The target was an SRPBCC family protein from Ferrovibrio sp.

Target sequence: MKSTDAGGDESAFVITRVVDAPRELVWRMYTQADHLKNWFGPKGFPMTHCSMDLRVGGMFHYCLQMPGGGSEMWGRWIFRAIEPPRRLVTVTSFSDAEGGVTRHPLAPGWPLHMLGETLFDDEADGKTRITVTTTALDASEAEIATFKGGFASMTQGWSGTFQQFSDYLATLK

Starting nanobody, numbered sequentially rather than by an antibody scheme: QVQLQESGGGLVQAGGSLRLSCAASGNINSDDPSGWYRQAPGKEREFVAAINNILYIFYADSVKGRFTISRDNAKNTVYLQMNSLKPEDTAVYYCASGGFEYWGQGTQVTVSS

All structures and outcomes here were computed, so every statement about binding reflects a predicted interface rather than a measurement.

## Mutant 1: Ala50 to Ser

Each mutant was built on and compared with the reference, the best design so far, initially the starting nanobody. Binder Ala50, in CDR2, lay against target Phe45 and Met66 and was changed to Ser. Predicted affinity decreased sharply, and the complex could not be modelled reliably. A hydroxyl may have been costly to bury against these nonpolar side chains.

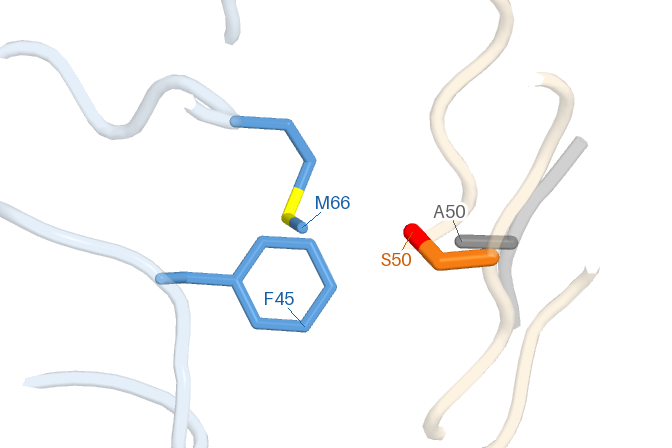
Binder Ala50 to Ser beside target Phe45 and Met66, with the old side chain gray, the new one orange and target residues blue. Dashes in these pictures mark polar contacts in a single prediction; only those that persist from model to model count as bonds in the text.

## Mutant 2: Phe58 to Tyr, Tyr59 to Ser

In CDR2, Phe58 contacted target Phe45, Met66, Ser71 and Met73, while Tyr59 touched target Leu106 and made a backbone hydrogen bond to target Ser71. Changing them to Tyr and Ser, respectively, was computed to be strongly unfavorable. No dependable binding mode emerged. Either a hydroxyl in the largely hydrophobic surroundings of position 58 or the missing ring at 59 could have been responsible.

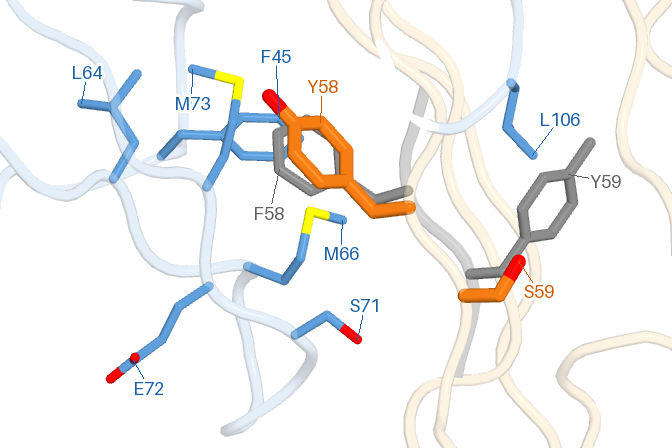
Phe58 to Tyr and Tyr59 to Ser, with target Phe45, Met66, Ser71, Met73 and Leu106.

## Mutant 3: Asn52 to Gln, Tyr56 to Phe

Asn52 touched target Pro42 and made a backbone hydrogen bond to target Gln156. Tyr56, also in CDR2, rested on target Pro42, Leu64 and Met73. With Gln at 52 and Phe at 56, predicted affinity increased, and this mutant became the reference.

Gln52 kept only the Pro42 contact, and Phe56 lay against Met73. Elsewhere, binder Tyr37 gained a hydrogen bond to the backbone of target Pro67, and binder Leu55 reached target Ser153. Removing a hydroxyl from a nonpolar site may have helped, but neither substitution was tested alone.

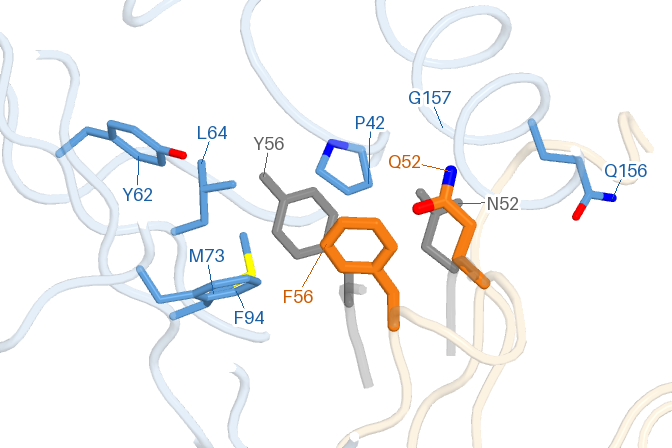
Asn52 to Gln and Tyr56 to Phe, with target Pro42, Leu64, Met73 and Gln156.

## Mutant 4: Leu55 to Asn, Phe100 to Leu

Leu55 in CDR2 contacted target Trp110 and Ser153 and made a backbone hydrogen bond to target His104; Phe100 in CDR3 covered target Gly44 and Phe45. The mutant with Asn55 and Leu100 ranked far lower.

Asn55 sat against target Phe94 and Trp110 without the His104 bond, Leu100 touched target Pro67 instead, and binder Asn53 lost its hydrogen bond to Ser153. An amide among aromatic rings and a smaller side chain at 100 were both plausible liabilities.

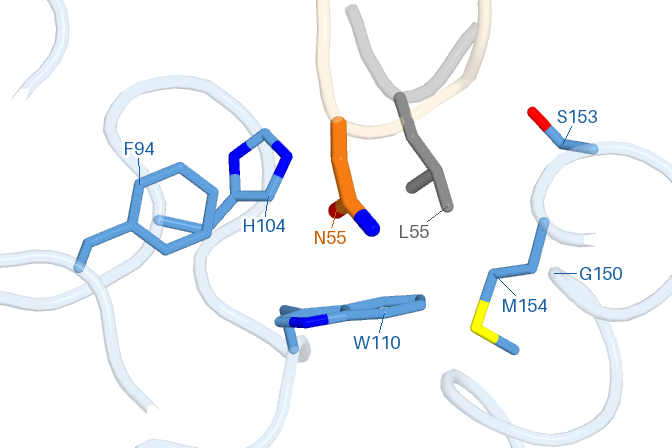
Leu55 to Asn, with target Phe94, His104, Trp110 and Ser153.

## Mutant 5: Ser30 to Ile

Ser30 in CDR1 only grazed target Gln156. Replacing it with Ile left predicted affinity essentially unchanged, and the reference was retained. Ile30 found no lasting partner, so its added hydrophobic surface probably went unused.

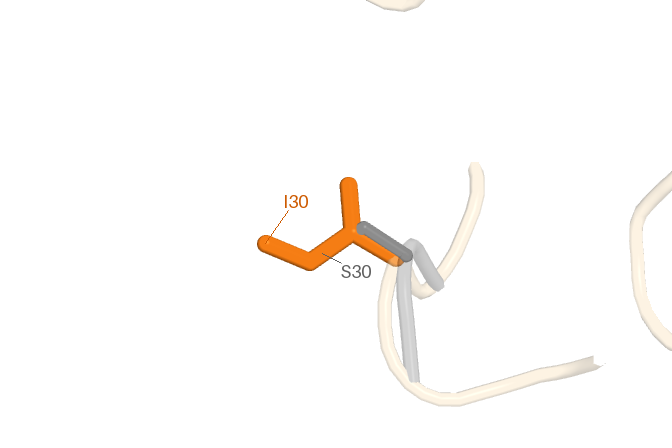
Ser30 to Ile, with no target residue near enough to be drawn.

## Mutant 6: Tyr59 to Ala, Glu101 to Asp

Tyr59 made its backbone hydrogen bond to target Ser71, and Glu101 in CDR3 formed a salt bridge with target Lys43. Substituting Ala and Asp, respectively, was computed to be unfavorable.

Ala59 preserved the Ser71 bond and touched target Leu106, but Asp101 made no persistent contact. The hydrogen bonds from binder Asn53 and Leu55 also disappeared, although binder Ile54 took over the one to target His104. Asp, one methylene shorter than Glu, may have fallen short of the lysine, though its effect was not isolated.

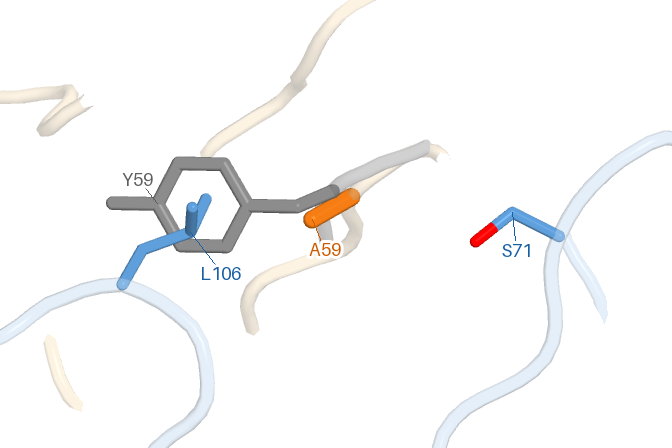
Tyr59 to Ala near target Ser71 and Leu106, with the old binder superimposed on the new pose.

## Mutant 7: Gly99 to Asn

Gly99 in CDR3 brushed target Lys43 and Gly44. When it was changed to Asn, predicted affinity decreased greatly, and the binder's placement became uncertain. There may have been no room for a side chain, or the loop may have needed a backbone conformation that glycine adopts most easily.

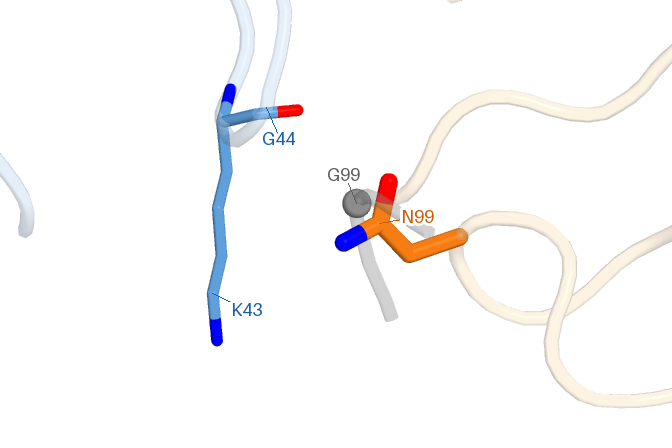
Gly99 to Asn, with target Lys43 and Gly44.

## Mutant 8: Gln52 to Asp

Gln52 in CDR2 lay against target Pro42 and was replaced with Asp. This mutant ranked much lower and gave no trustworthy model of the complex. Since the neutral amides Asn and Gln had both been accommodated, the likely problem was a negative charge stripped of water beside the proline.

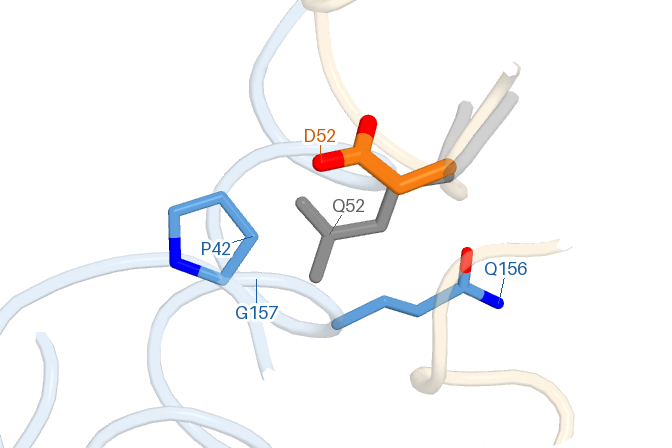
Gln52 to Asp, with target Pro42, Gln156 and Gly157.

## Mutant 9: Ala50 to Met

In the current reference, Ala50 touched target Met66. Its substitution with Met was computed to be highly unfavorable, even though Met50 reached both target Phe45 and Met66. The contacts alone did not explain this. Together with the Ser result, it suggested a site suited to a side chain both small and nonpolar.

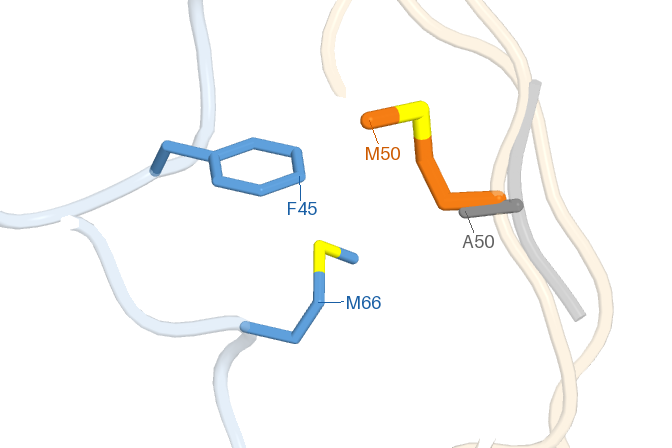
Ala50 to Met, with target Phe45 and Met66.

## Mutant 10: Pro33 to Asn

Pro33 in CDR1 nestled against target Pro42 and Phe45. With Asn in its place, predicted affinity decreased markedly.

Asn33 kept the Phe45 contact and hydrogen-bonded to the backbone of target Lys43, but the binder shifted, losing the bonds from its Tyr37 to target Pro67 and its Leu55 to target His104. Proline's rigid, nonpolar ring probably helped seat the loop in a way that the new hydrogen bond could not replace.

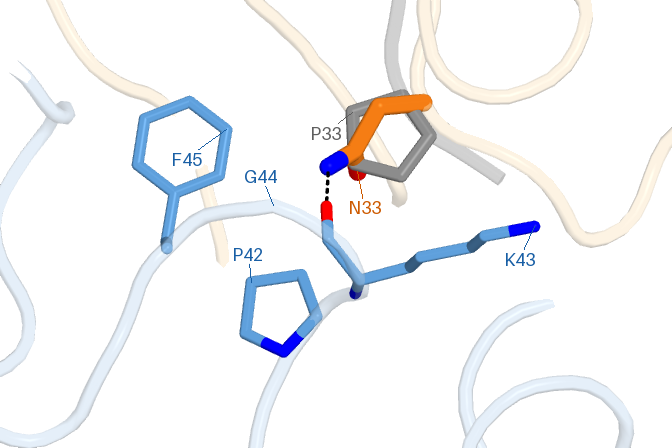
Pro33 to Asn, with target Pro42, Lys43, Gly44 and Phe45.

## Mutant 11: Asn29 to Arg, Tyr59 to Pro

Asn29 in CDR1 had no consistent target partner, while Tyr59 made the backbone hydrogen bond to target Ser71. The mutant carrying Arg29 and Pro59 ranked about level with the reference and was not adopted.

Arg29 touched and hydrogen-bonded to target Gln163, and Pro59 maintained the Ser71 bond. An exposed hydrogen bond competes with water and may have added little, although opposing effects of the two substitutions could also have cancelled.

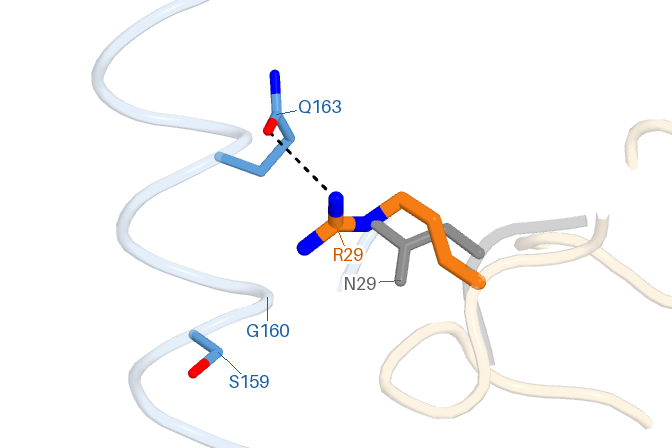
Asn29 to Arg, with target Ser159, Gly160 and Gln163.

## Mutant 12: Ala50 to Ile, Leu55 to Phe

Ala50, beside target Met66, became Ile. Leu55, which contacted target Trp110 and Ser153 and made a backbone hydrogen bond to target His104, became Phe. The combination ranked lower.

Ile50 traded Met66 for target Phe45, while Phe55 kept the leucine's contacts and added target Ala107 and Gly150. However, binder Ile57 left target Leu106 and binder Phe58 left Phe45. Crowding at position 50 would agree with the Met result, but Phe55 could not be judged separately.

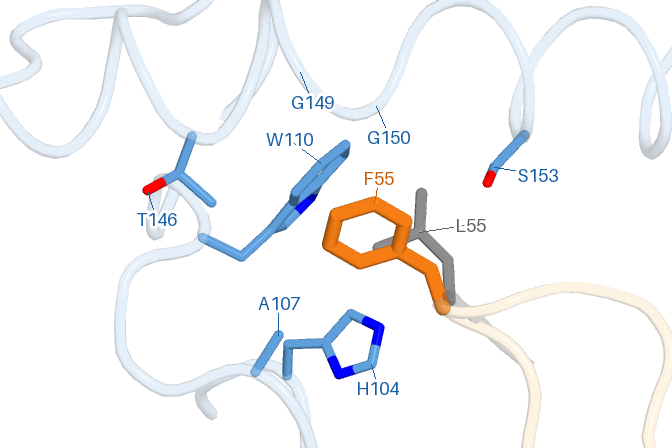
Leu55 to Phe, with target His104, Ala107, Trp110, Gly150 and Ser153.

## Mutant 13: Asn53 to Leu

Asn53 in CDR2 rested on Ser153, in a target helix, and hydrogen-bonded to its backbone. Changing it to Leu was computed to be very unfavorable, and the binder could no longer be placed with confidence. Leu resembles Asn in size but has no polar side-chain atoms, which pointed to the hydrogen bond as the important feature.

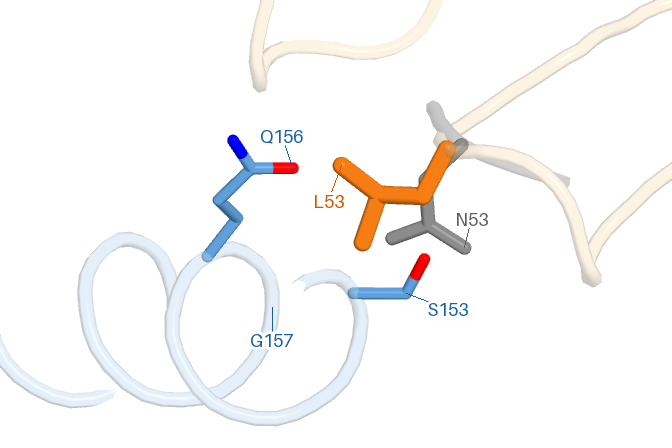
Asn53 to Leu, with target Ser153, Gln156 and Gly157.

## Mutant 14: Phe58 to Met

Phe58 contacted target Phe45, Ser71 and Met73. On replacement with Met, predicted affinity increased, and the mutant became the reference, carrying Gln52 and Phe56 forward.

Met58 lay among target Phe45, Leu64, Met66 and Met73. Binder Phe56 now reached Leu64, binder Ala50 reached Phe45, and framework Phe47 formed a backbone-to-backbone hydrogen bond with target Gly68. The flexible thioether chain probably fitted this hydrophobic patch better than a rigid ring, letting its neighbors settle closer.

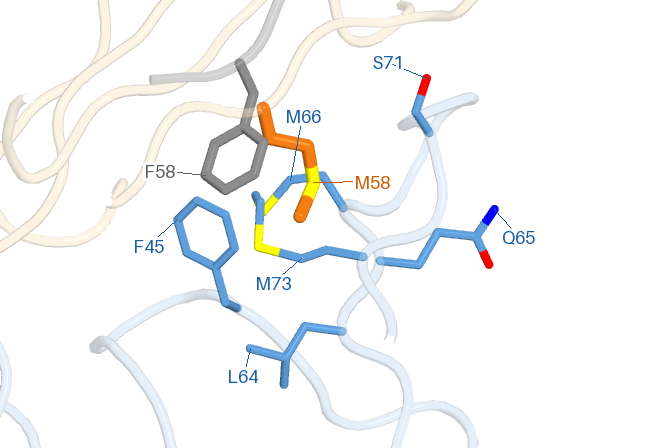
Phe58 to Met, with target Phe45, Leu64, Met66, Ser71 and Met73.

## Mutant 15: Ser30 to His, Asp31 to Glu

In this reference, both CDR1 residues met target Gln156, Ser30 through a backbone hydrogen bond and Asp31 through direct contact. With His30 and Glu31, the mutant ranked lower.

His30 had no stable contact, whereas Glu31 touched Gln156 and target Ser159. Farther away, framework Phe47 left target Gly70, and framework Asp61 lost a hydrogen bond to target Ser71. The larger residues may have disturbed the binder's seating, but their effects could not be separated.

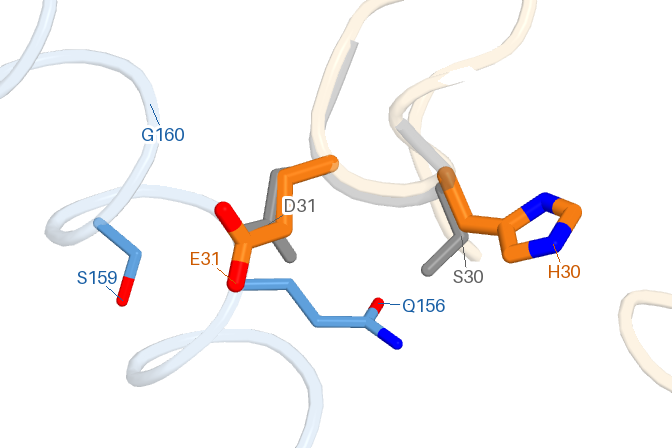
Ser30 to His and Asp31 to Glu, with target Gln156, Ser159 and Gly160.

## Mutant 16: Gly98 to Phe

Gly98 in CDR3 made only marginal contact with target Lys43. Introducing Phe was computed to be unfavorable. The new residue remained just as peripheral, while binder Phe47 and Leu55 lost contact with target Gly69 and Gly150, respectively. The cost was probably indirect, perhaps a change in loop shape.

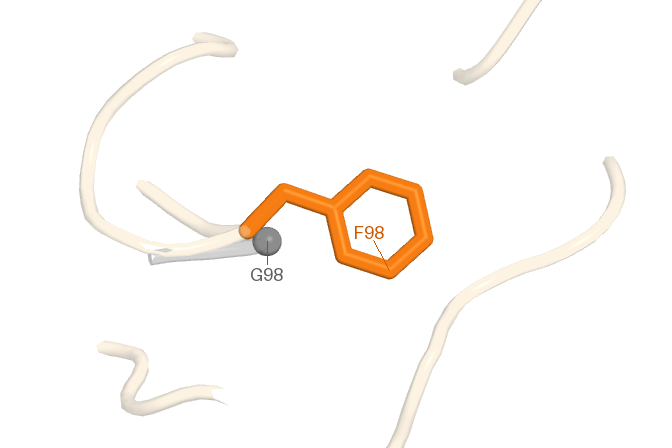
Gly98 to Phe, with no target residue close enough to appear.

## Mutant 17: Asp31 to Ser

Asp31, lying against target Gln156, was next changed to Ser on its own. The substitution was computed to be roughly neutral and was not kept. Ser31 touched Gln156 and target Ser159 and hydrogen-bonded to the Gln156 backbone. Apparently the negative charge was dispensable, and another small polar residue served about as well.

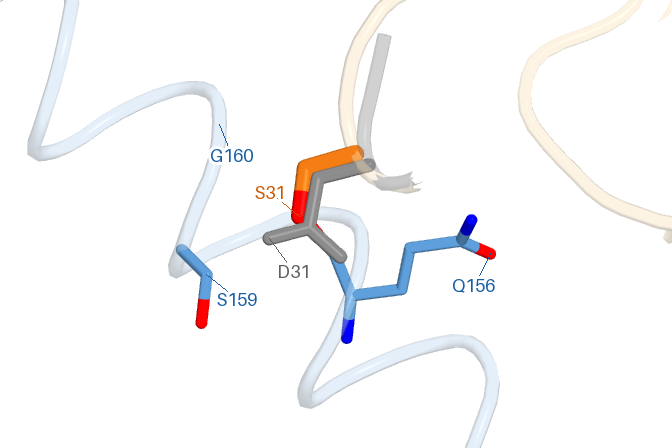
Asp31 to Ser, with target Gln156, Ser159 and Gly160.

## Mutant 18: Asp31 to Gly, Tyr59 to Met

Asp31 contacted target Gln156, while Tyr59 touched target Leu106 and was tied to target Ser71 by backbone hydrogen bonding. Predicted affinity decreased when they became Gly and Met, respectively.

Gly31 only skimmed Gln156 and target Gly160, and Met59 hardly reached Ser71. Binder Phe47 also lost its hold on target Gly68 through Gly70. Loosening along this target loop may explain the result, though either substitution could have caused it.

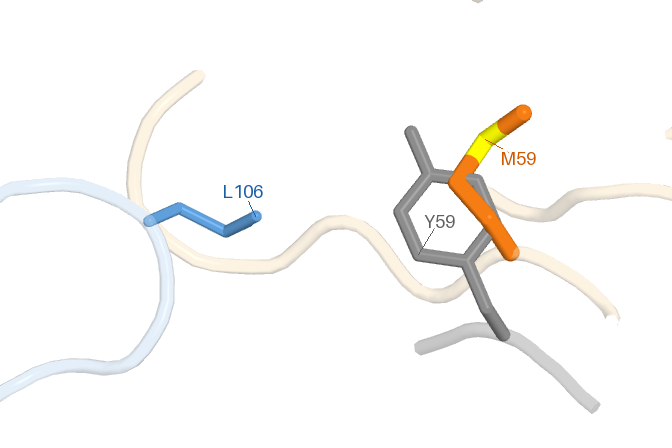
Tyr59 to Met, with target Leu106.

## The final design

The best design was mutant 14, which combined Asn52 to Gln, Tyr56 to Phe and Phe58 to Met. It ranked far higher than the starting nanobody, and its interface was predicted with confidence.

Final sequence: QVQLQESGGGLVQAGGSLRLSCAASGNINSDDPSGWYRQAPGKEREFVAAIQNILFIMYADSVKGRFTISRDNAKNTVYLQMNSLKPEDTAVYYCASGGFEYWGQGTQVTVSS

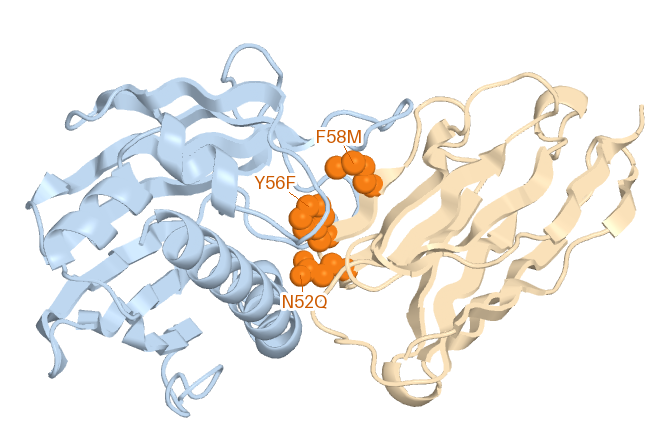
The final complex, with the target pale blue, the binder pale orange and the side chains that differ from the start as orange spheres.

The predictions favored a closely fitted nonpolar core over target Pro42, Phe45, Leu64, Met66 and Met73, supplied largely by CDR2. The preferred binder residues were flexible Met at 58, small Ala at 50, rigid Pro at 33, and Phe at 56 paired with neutral Gln at 52. Leu55 against target Trp110 and Phe100 against Met66 extended the hydrophobic contact, although neither was varied alone.

Around this core, the predictions favored keeping binder Asn53 for its hydrogen bond to the target Ser153 backbone, Gly at 98 and 99 and, less certainly, Glu101 for its salt bridge with target Lys43. Binder Tyr37, Phe47, Tyr59 and Asp61 held the target loop from Pro67 to Ser71, with position 59 apparently contributing mainly through its backbone. Positions 29 to 31 accepted some substitutions without predicted gain.

The predictions disfavored polarity or bulk at 50, negative charge at 52, Asn in place of Pro33, loss of the amide at 53 and side chains on the two CDR3 glycines. New contacts at a substituted position were a poor guide on their own, since they often came with losses elsewhere.